# Reshaping a minibinder against a Gemmatimonadota carrier domain

The target is a carrier domain-containing protein from Gemmatimonadota: MSPRSEDFEAGMVAWLNAHFASEGVVVGAETLLFDGGLINSIRVLELIAWTEDAIGMEIPDSRIRMDNFRTIRRIAQVFIEEGTDVAA

The starting design is an 89-residue minibinder: SSRSRRLKKIAERLERLLRQFADQLPSKEERRHVYFVLFIVEDVAEAESPEDREFYKSQLSEAVEDFERIFGGEPSAAEILRLLREVLQ

Folding the sequences together gives this model.
């Protein structure tokens, strides 16, 4: 995992813990975000927006799949390590 | 199985309807919500295990509640909602 991915993960961990602090949940890089109910089909839009701001580019609609956002580590893997492409 | 084939047929019809529905929405956020719903439908239909299917169905159930809250007043959403609930059965 690259330094850029590590910085991305740390930033999202901090943001989620601060943003949803009232939920009583502590989030780590491998926390299953949907399985525990922290993130749902509405809240995922905030997660997408945060990700786009962090990577400096728009995520193609074809990549807004739940499996790409299941954990912070997965998000970093997909959008930092593997990068974002225009969907065919 | 006949149940798996039924889910895949419903998912194919939902794909066409949800894409048409999304294409007419002016809001990017609303369009993305509709695509998110569509991809969960695909996950349910393509699930490799009963455990995965039940997980995706639980996520779809929550997403359908949100979809109905946001779009339930739209006439074109009625058939979509009916089919989404069939997937959940």
């Amino acid at each position: 995992m690259s330094p850029r991915s590590e910085d991305f993960e740390a930033g999202m961990v901090a943001w989620l813990n601060a943003h949803f602090a009232s939920e009583g949940v502590v989030v780590g890089a491998e926390t299953l975000l949907f399985d525990g109910g922290l993130i749902n089909s509405i809240r995922v839009l905030e997660l997408i927006a945060w990700t786009e701001d962090a990577i400096g580019m728009e995520i193609p609609d074809s990549r807004i799949r739940m499996d790409n956002f299941r954990t912070i580590r997965r998000i970093a893997q997909v959008f930092i390590e593997e990068g974002t492409d225009v969907a065919a | 199985s006949s149940r798996s084939r039924r889910l895949k047929k419903i998912a194919e019809r939902l794909e066409r309807l949800l894409r048409q529905f999304a294409d007419q929405l002016p809001s990017k956020e609303e369009r993305r919500h509709v695509y998110f719903v569509l991809f969960i439908v695909e996950d349910v239909a393509e699930a490799e295990s009963p455990e995965d299917r039940e997980f995706y169905k639980s996520q779809l159930s929550e997403a359908v509640e949100d979809f109905e809250r946001i779009f339930g007043g739209e006439p074109s959403a009625a058939e979509i909602l009916r089919l989404l609930r069939e997937v959940l059965q």

The site on the target combines hydrophobic side chains (F34, I42, V44, I64, M66) with charged ones (D35, E52, E58, D61, R65, R70). The binder meets it with its second helix, from K28 to E42, and its third, from F55 to D66.

All structures and binding changes here are computed, not measured. Each step mutates the best design so far, which we call the reference.

## Step 1: F55M

F55M seems to hurt predicted binding badly. The binder's F55, on helix 3, lies against target D35, M66 and R70, whereas methionine reaches only G36. A flexible chain is probably a poor substitute for a broad, flat ring here. We keep the starting design.

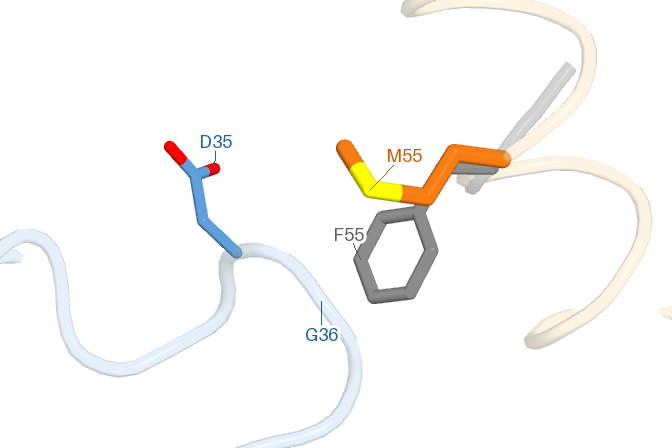
F55M near target D35 and G36, with the old binder laid onto the new pose, the old side chain gray, the new one orange and target residues blue. Only one of the repeated predictions is pictured each time, with dashes for its possible hydrogen bonds; the text counts only contacts that most of the models share.

## Step 2: Y56K

With Y56K, predicted affinity falls sharply. Both tyrosine and lysine touch target M66, so the contacts alone don't explain the loss. A positive charge may be unwelcome beside that methionine, and Y56 stays.

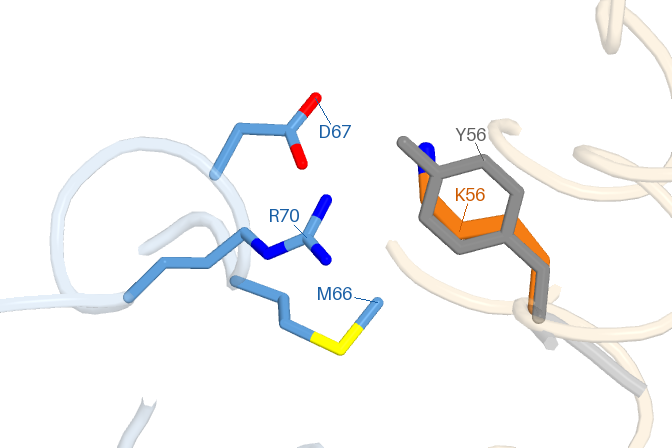
Y56K beside target M66, D67 and R70.

## Step 3: H33F, E42M, Y56W

According to the model, H33F, E42M and Y56W together decrease binding. On helix 2, F33 settles against target S41 and I42, which histidine only grazed. M42 gives up the salt bridge to target R65, though binder D43 forms one instead, and W56 still meets target M66. We can't assign the loss to one mutation, and none is kept.

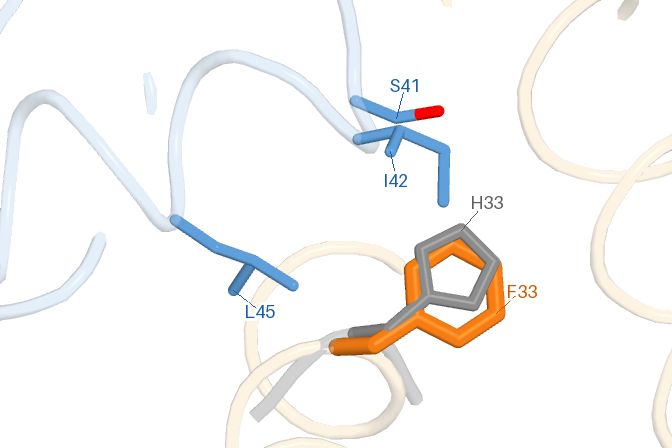
H33F beside target S41, I42 and L45.

## Step 4: R69L

R69L seems not to matter for predicted binding. The arginine only brushes target I42 from helix 3, and leucine makes no lasting contact, so the position looks peripheral. The reference stands.

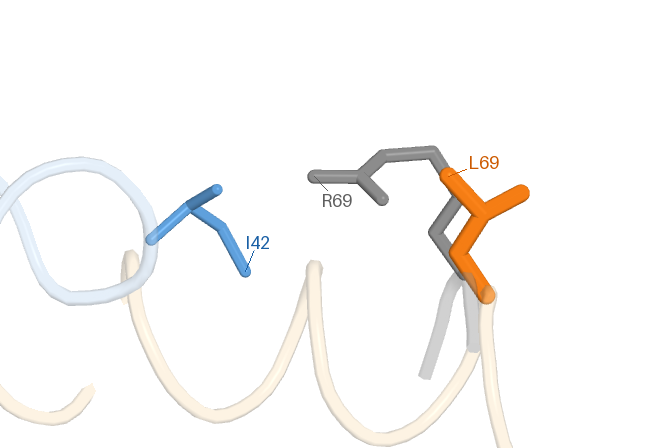
R69L near target I42.

## Step 5: K28G, R32K, F36L

For K28G, R32K and F36L, computed affinity worsens. Glycine removes the binder's salt bridge from position 28 to target E58. K32 pairs with target E52, E58 and D61 but loses arginine's hydrogen bond to the I59 backbone. L36 keeps target V44 and M66 and adds I64, while letting go of F34 and S41. Any of these could contribute, and all are dropped.

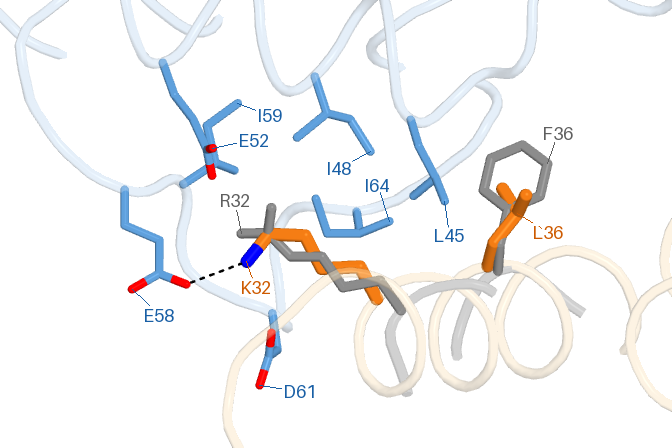
R32K and F36L with target L45, I48, E52, E58, I59, D61 and I64.

## Step 6: F55T, E62K, I70Y

In the model, F55T, E62K and I70Y greatly decrease binding. None of the new helix 3 side chains holds a steady contact. The pose shifts, separating binder F36 from target M66 and binder E42 from target R65. Since E62 and I70 were marginal contacts, losing the ring at 55 is the natural suspect, though it isn't isolated here. We discard the set.

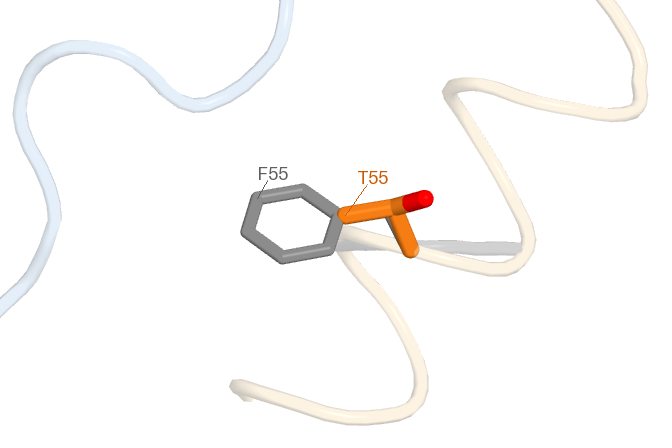
F55T, with the old binder laid onto the new pose and no target residue close enough to draw.

## Step 7: H33D, F36Y, E42K

H33D, F36Y and E42K seem to make little difference to predicted binding, although the pose moves. D33 loses touch with the target, Y36 exchanges target F34 and M66 for N40, and K42 cannot form a salt bridge with target R65. New contacts may compensate, including binder R19 with target D61 and binder F39 with target F34. The reference is unchanged.

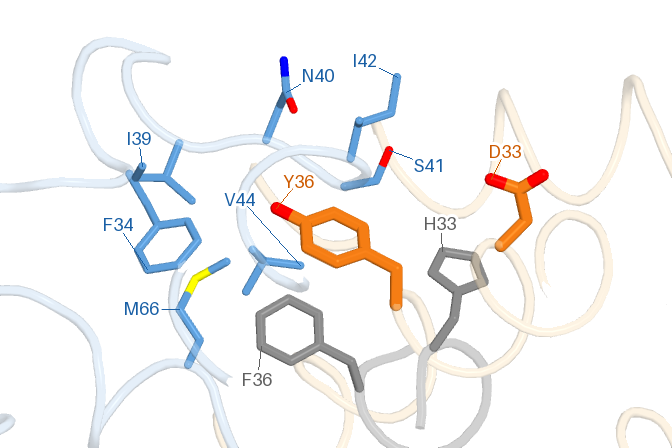
F36Y and H33D with target F34, I39, N40, S41, I42, V44 and M66.

## Step 8: Y35F

With Y35F, predicted affinity is maintained. Either ring rests on target D61 from helix 2, suggesting that the hydroxyl contributes little. The mutation is not carried forward.

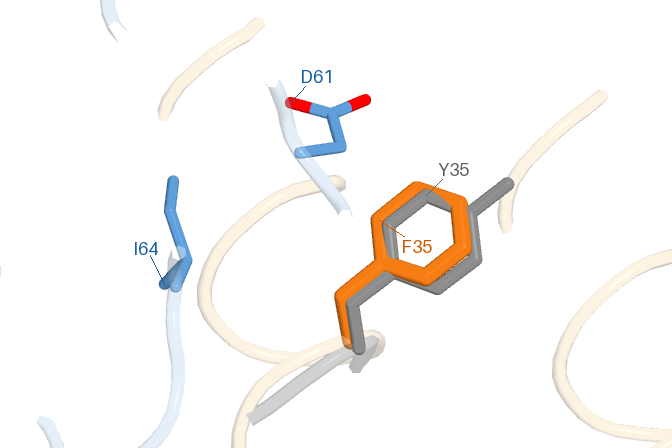
Y35F beside target D61 and I64.

## Step 9: H33W, F55R, Y56N

According to the model, H33W, F55R and Y56N sharply decrease binding. W33 only skims target L45, R55 lands on G36 as methionine did, and N56 leaves M66. In the shifted pose, binder F36 also loses target F34 and M66. Stripping both helix 3 aromatics probably undermines this hydrophobic patch, and the set is dropped.

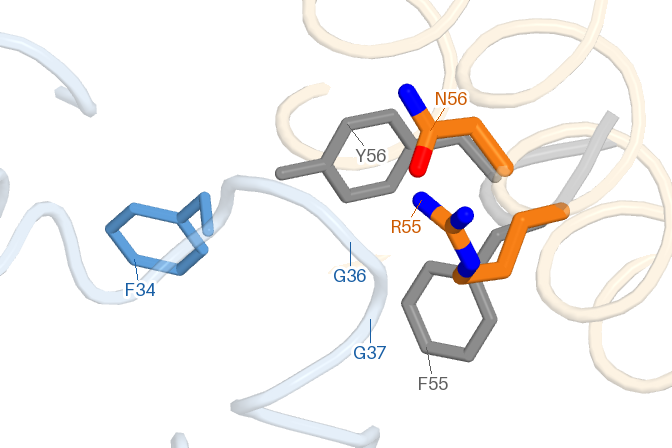
F55R and Y56N near target F34, G36 and G37, with the old binder laid onto the new pose.

## Step 10: R32H, Q59M, A63T

R32H, Q59M and A63T seem to leave predicted binding where it was. H32 retains target I64 but loses the salt bridges to E52 and D61. Meanwhile M59 adds target F34 to its M66 contact, T63 leans on target S41, and binder K28 picks up E52. Gains may offset losses, or the R32 bridges may be dispensable. Nothing is kept.

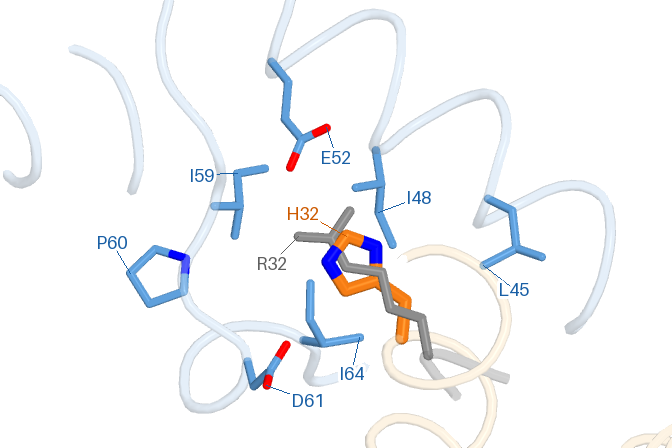
R32H with target L45, I48, E52, I59, P60, D61 and I64.

## Step 11: Y35I

With Y35I, computed affinity improves. The tyrosine lay on charged target D61, while isoleucine meets I64, plausibly a better partner for a branched hydrocarbon. Binder H33 also gains a hydrogen bond to the target S41 backbone and binder F36 reaches target R65, although binder D66 loses its bond to S41. The benefit may therefore come partly from how the helix sits. This becomes the reference.

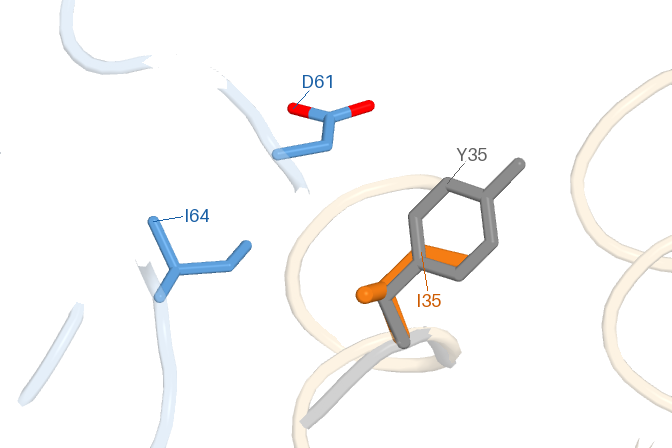
Y35I beside target D61 and I64.

## Step 12: L7S, E30L, F55W

In the model, L7S, E30L and F55W leave binding essentially unaffected. Binder positions 7 and 30 have no steady target contact before or after. W55 preserves the phenylalanine's contacts, adds target F34 and hydrogen-bonds to D35. The larger ring evidently fits, but brings no net gain in this company, so the reference stands.

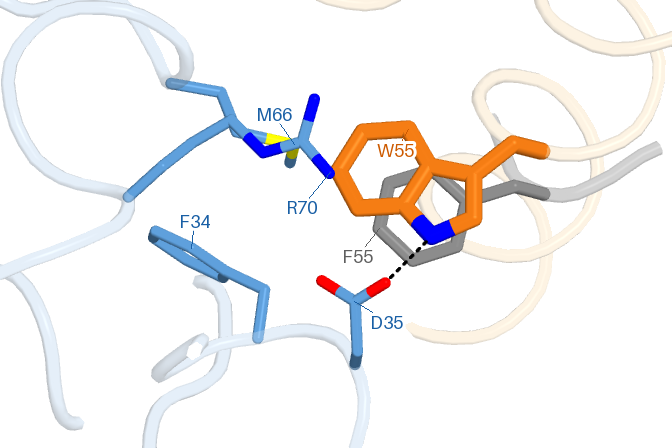
F55W with target F34, D35, M66 and R70.

## Step 13: F39N

F39N seems neutral for predicted binding. On helix 2, the phenylalanine covered target S62, I64 and R65. Asparagine stays against R65 and hydrogen-bonds to the backbone of D61 and I64, a sensible use of an amide beside a loop. However, binder R32 loses its bonds to target I59 and D61, and binder I35 moves from I64 to D61. The trade looks even, and F39 remains.

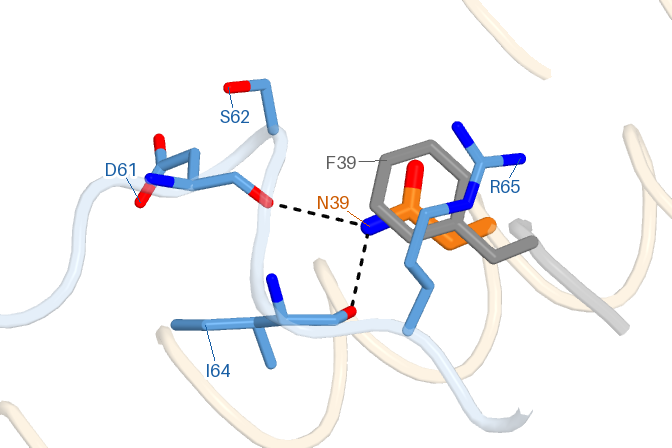
F39N with target D61, S62, I64 and R65.

## Step 14: F55W, E62Y, D66L

For F55W, E62Y and D66L, predicted affinity drops steeply. W55 makes the same contacts as in step 12, which points suspicion at the other two mutations. Y62 loses the glutamate's hydrogen bond to target N40. L66 still touches target I42, but binder H33 comes away from S41 and I42. This edge of the site may prefer polar partners, and we keep the reference.

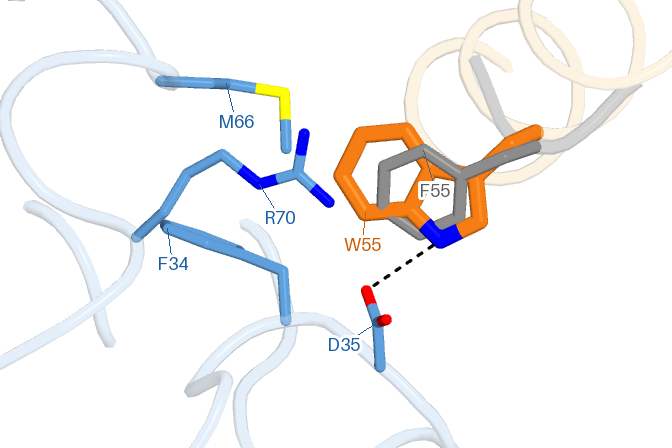
F55W with target F34, D35, M66 and R70.

## Step 15: Y56F, Q59N, E62M

According to the model, Y56F, Q59N and E62M strongly decrease binding. F56 and N59 both still touch target M66, while M62 trades the hydrogen bond to target N40 for contact with G37. Binder I35 loses target I64, and binder F55 loses R70. As in step 14, a large loss accompanies replacing E62, but that mutation is again not isolated. None is kept.

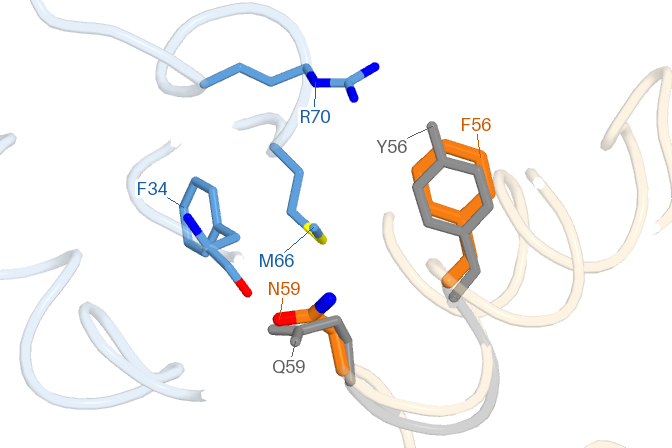
Q59N and Y56F with target F34, M66 and R70.

## Step 16: H33F, F39N, F55W

H33F, F39N and F55W seem to help predicted binding. F33 gives up histidine's backbone hydrogen bond but spreads over target S41, I42 and L45, a largely nonpolar surface. N39 again bonds to the target's D61 and I64 backbone, at the same cost to binder R32. W55 again adds target F34 and the bond to D35. Each has appeared before without a gain, so the credit belongs to the combination, which becomes the reference.

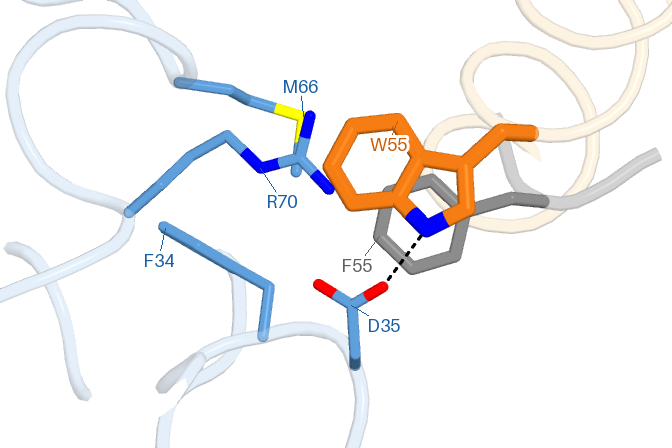
F55W with target F34, D35, M66 and R70.

## Step 17: R3S, D43S, Q59H

With R3S, D43S and Q59H, computed affinity holds steady. Binder position 3 makes no steady contact. S43 replaces a salt bridge to target R65 with a hydrogen bond, while binder E46 takes over from E42 in pairing with that arginine. H59 touches target F34 as well as M66. R65 apparently accepts several arrangements of partners, and the reference stays.

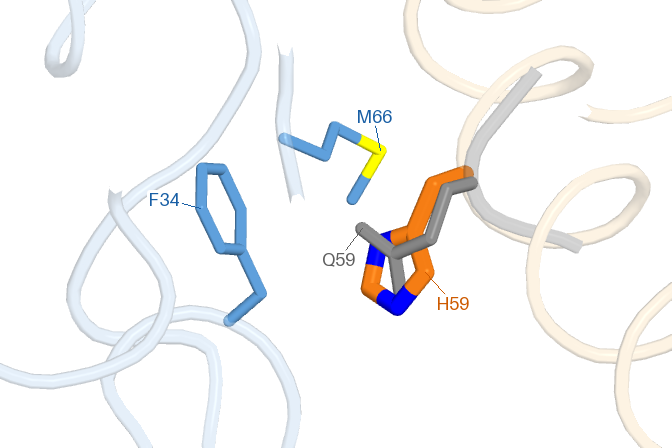
Q59H beside target F34 and M66.

## Step 18: I40Y

In the model, I40Y greatly decreases binding. Both side chains reach target M66 from helix 2, and no contact is lost, so the cause isn't evident. The tyrosine may be too bulky or too polar for this spot. I40 stays.

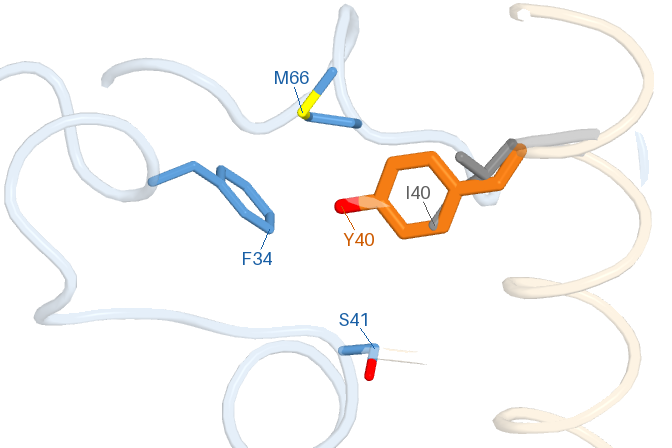
I40Y with target F34, S41 and M66.

## Step 19: R31Q, I40L, A63D

R31Q, I40L and A63D seem to hurt predicted binding severely. Q31 loses the salt bridge to target D61, and L40 still touches M66. D63 hydrogen-bonds to target S41, while binder D66 loses that bond and binder F33 loses target L45. The missing charge, the altered shape at 40 and the added acid could each be responsible. The set is dropped.

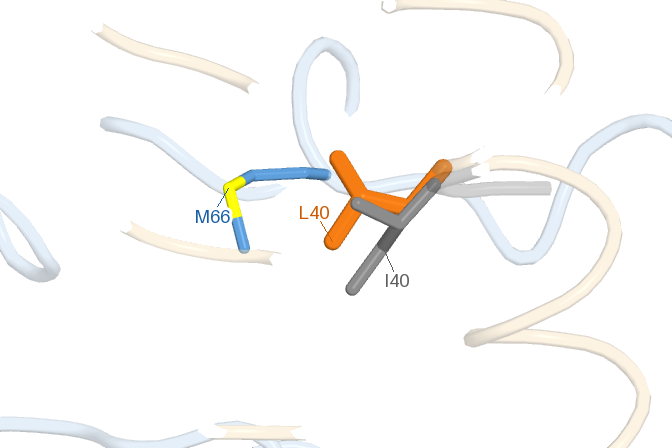
I40L beside target M66.

## What this target wants from a binder

The best design comes from step 16. It carries H33F, Y35I, F39N and F55W, and is predicted to bind far better than the start: SSRSRRLKKIAERLERLLRQFADQLPSKEERRFVIFVLNIVEDVAEAESPEDREWYKSQLSEAVEDFERIFGGEPSAAEILRLLREVLQ

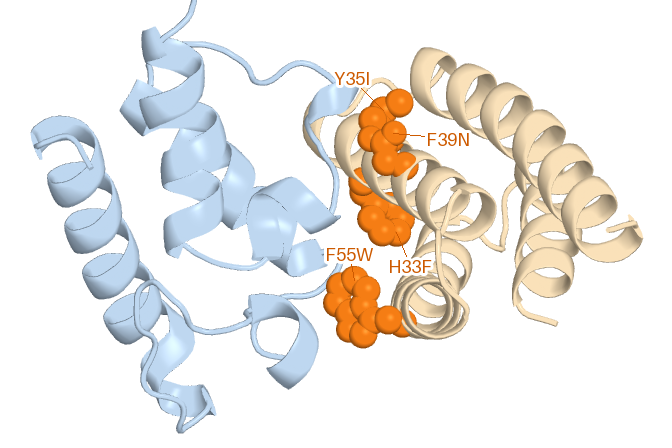
The whole final complex, with the target pale blue, the binder pale orange and side chains that differ from the start as orange spheres.

The predictions favor a hydrophobic centre around target F34 and M66, built from binder F36, I40 and a large aromatic, tryptophan or phenylalanine, at 55. Beside it they favor isoleucine over an aromatic at 35, the only mutation that helps alone. F33 against target I42 and L45 and N39 against the loop backbone are favored in combination with W55.

Around this centre, the preferred design matches charges: binder K28, R31 and R32 face target E58, D61 and E52, and binder E42 and D43 face R65. Several of these pairs can be rearranged at little predicted cost. Binder D66 hydrogen-bonds to target S41, and position 59 tolerates methionine or histidine in the combinations tried.

The predictions argue against a nonaromatic residue at binder position 55, lysine at 56 and tyrosine at 40. They also suggest retaining Y56, E62, R31 and D66, although the evidence for the last three comes only from combined mutations.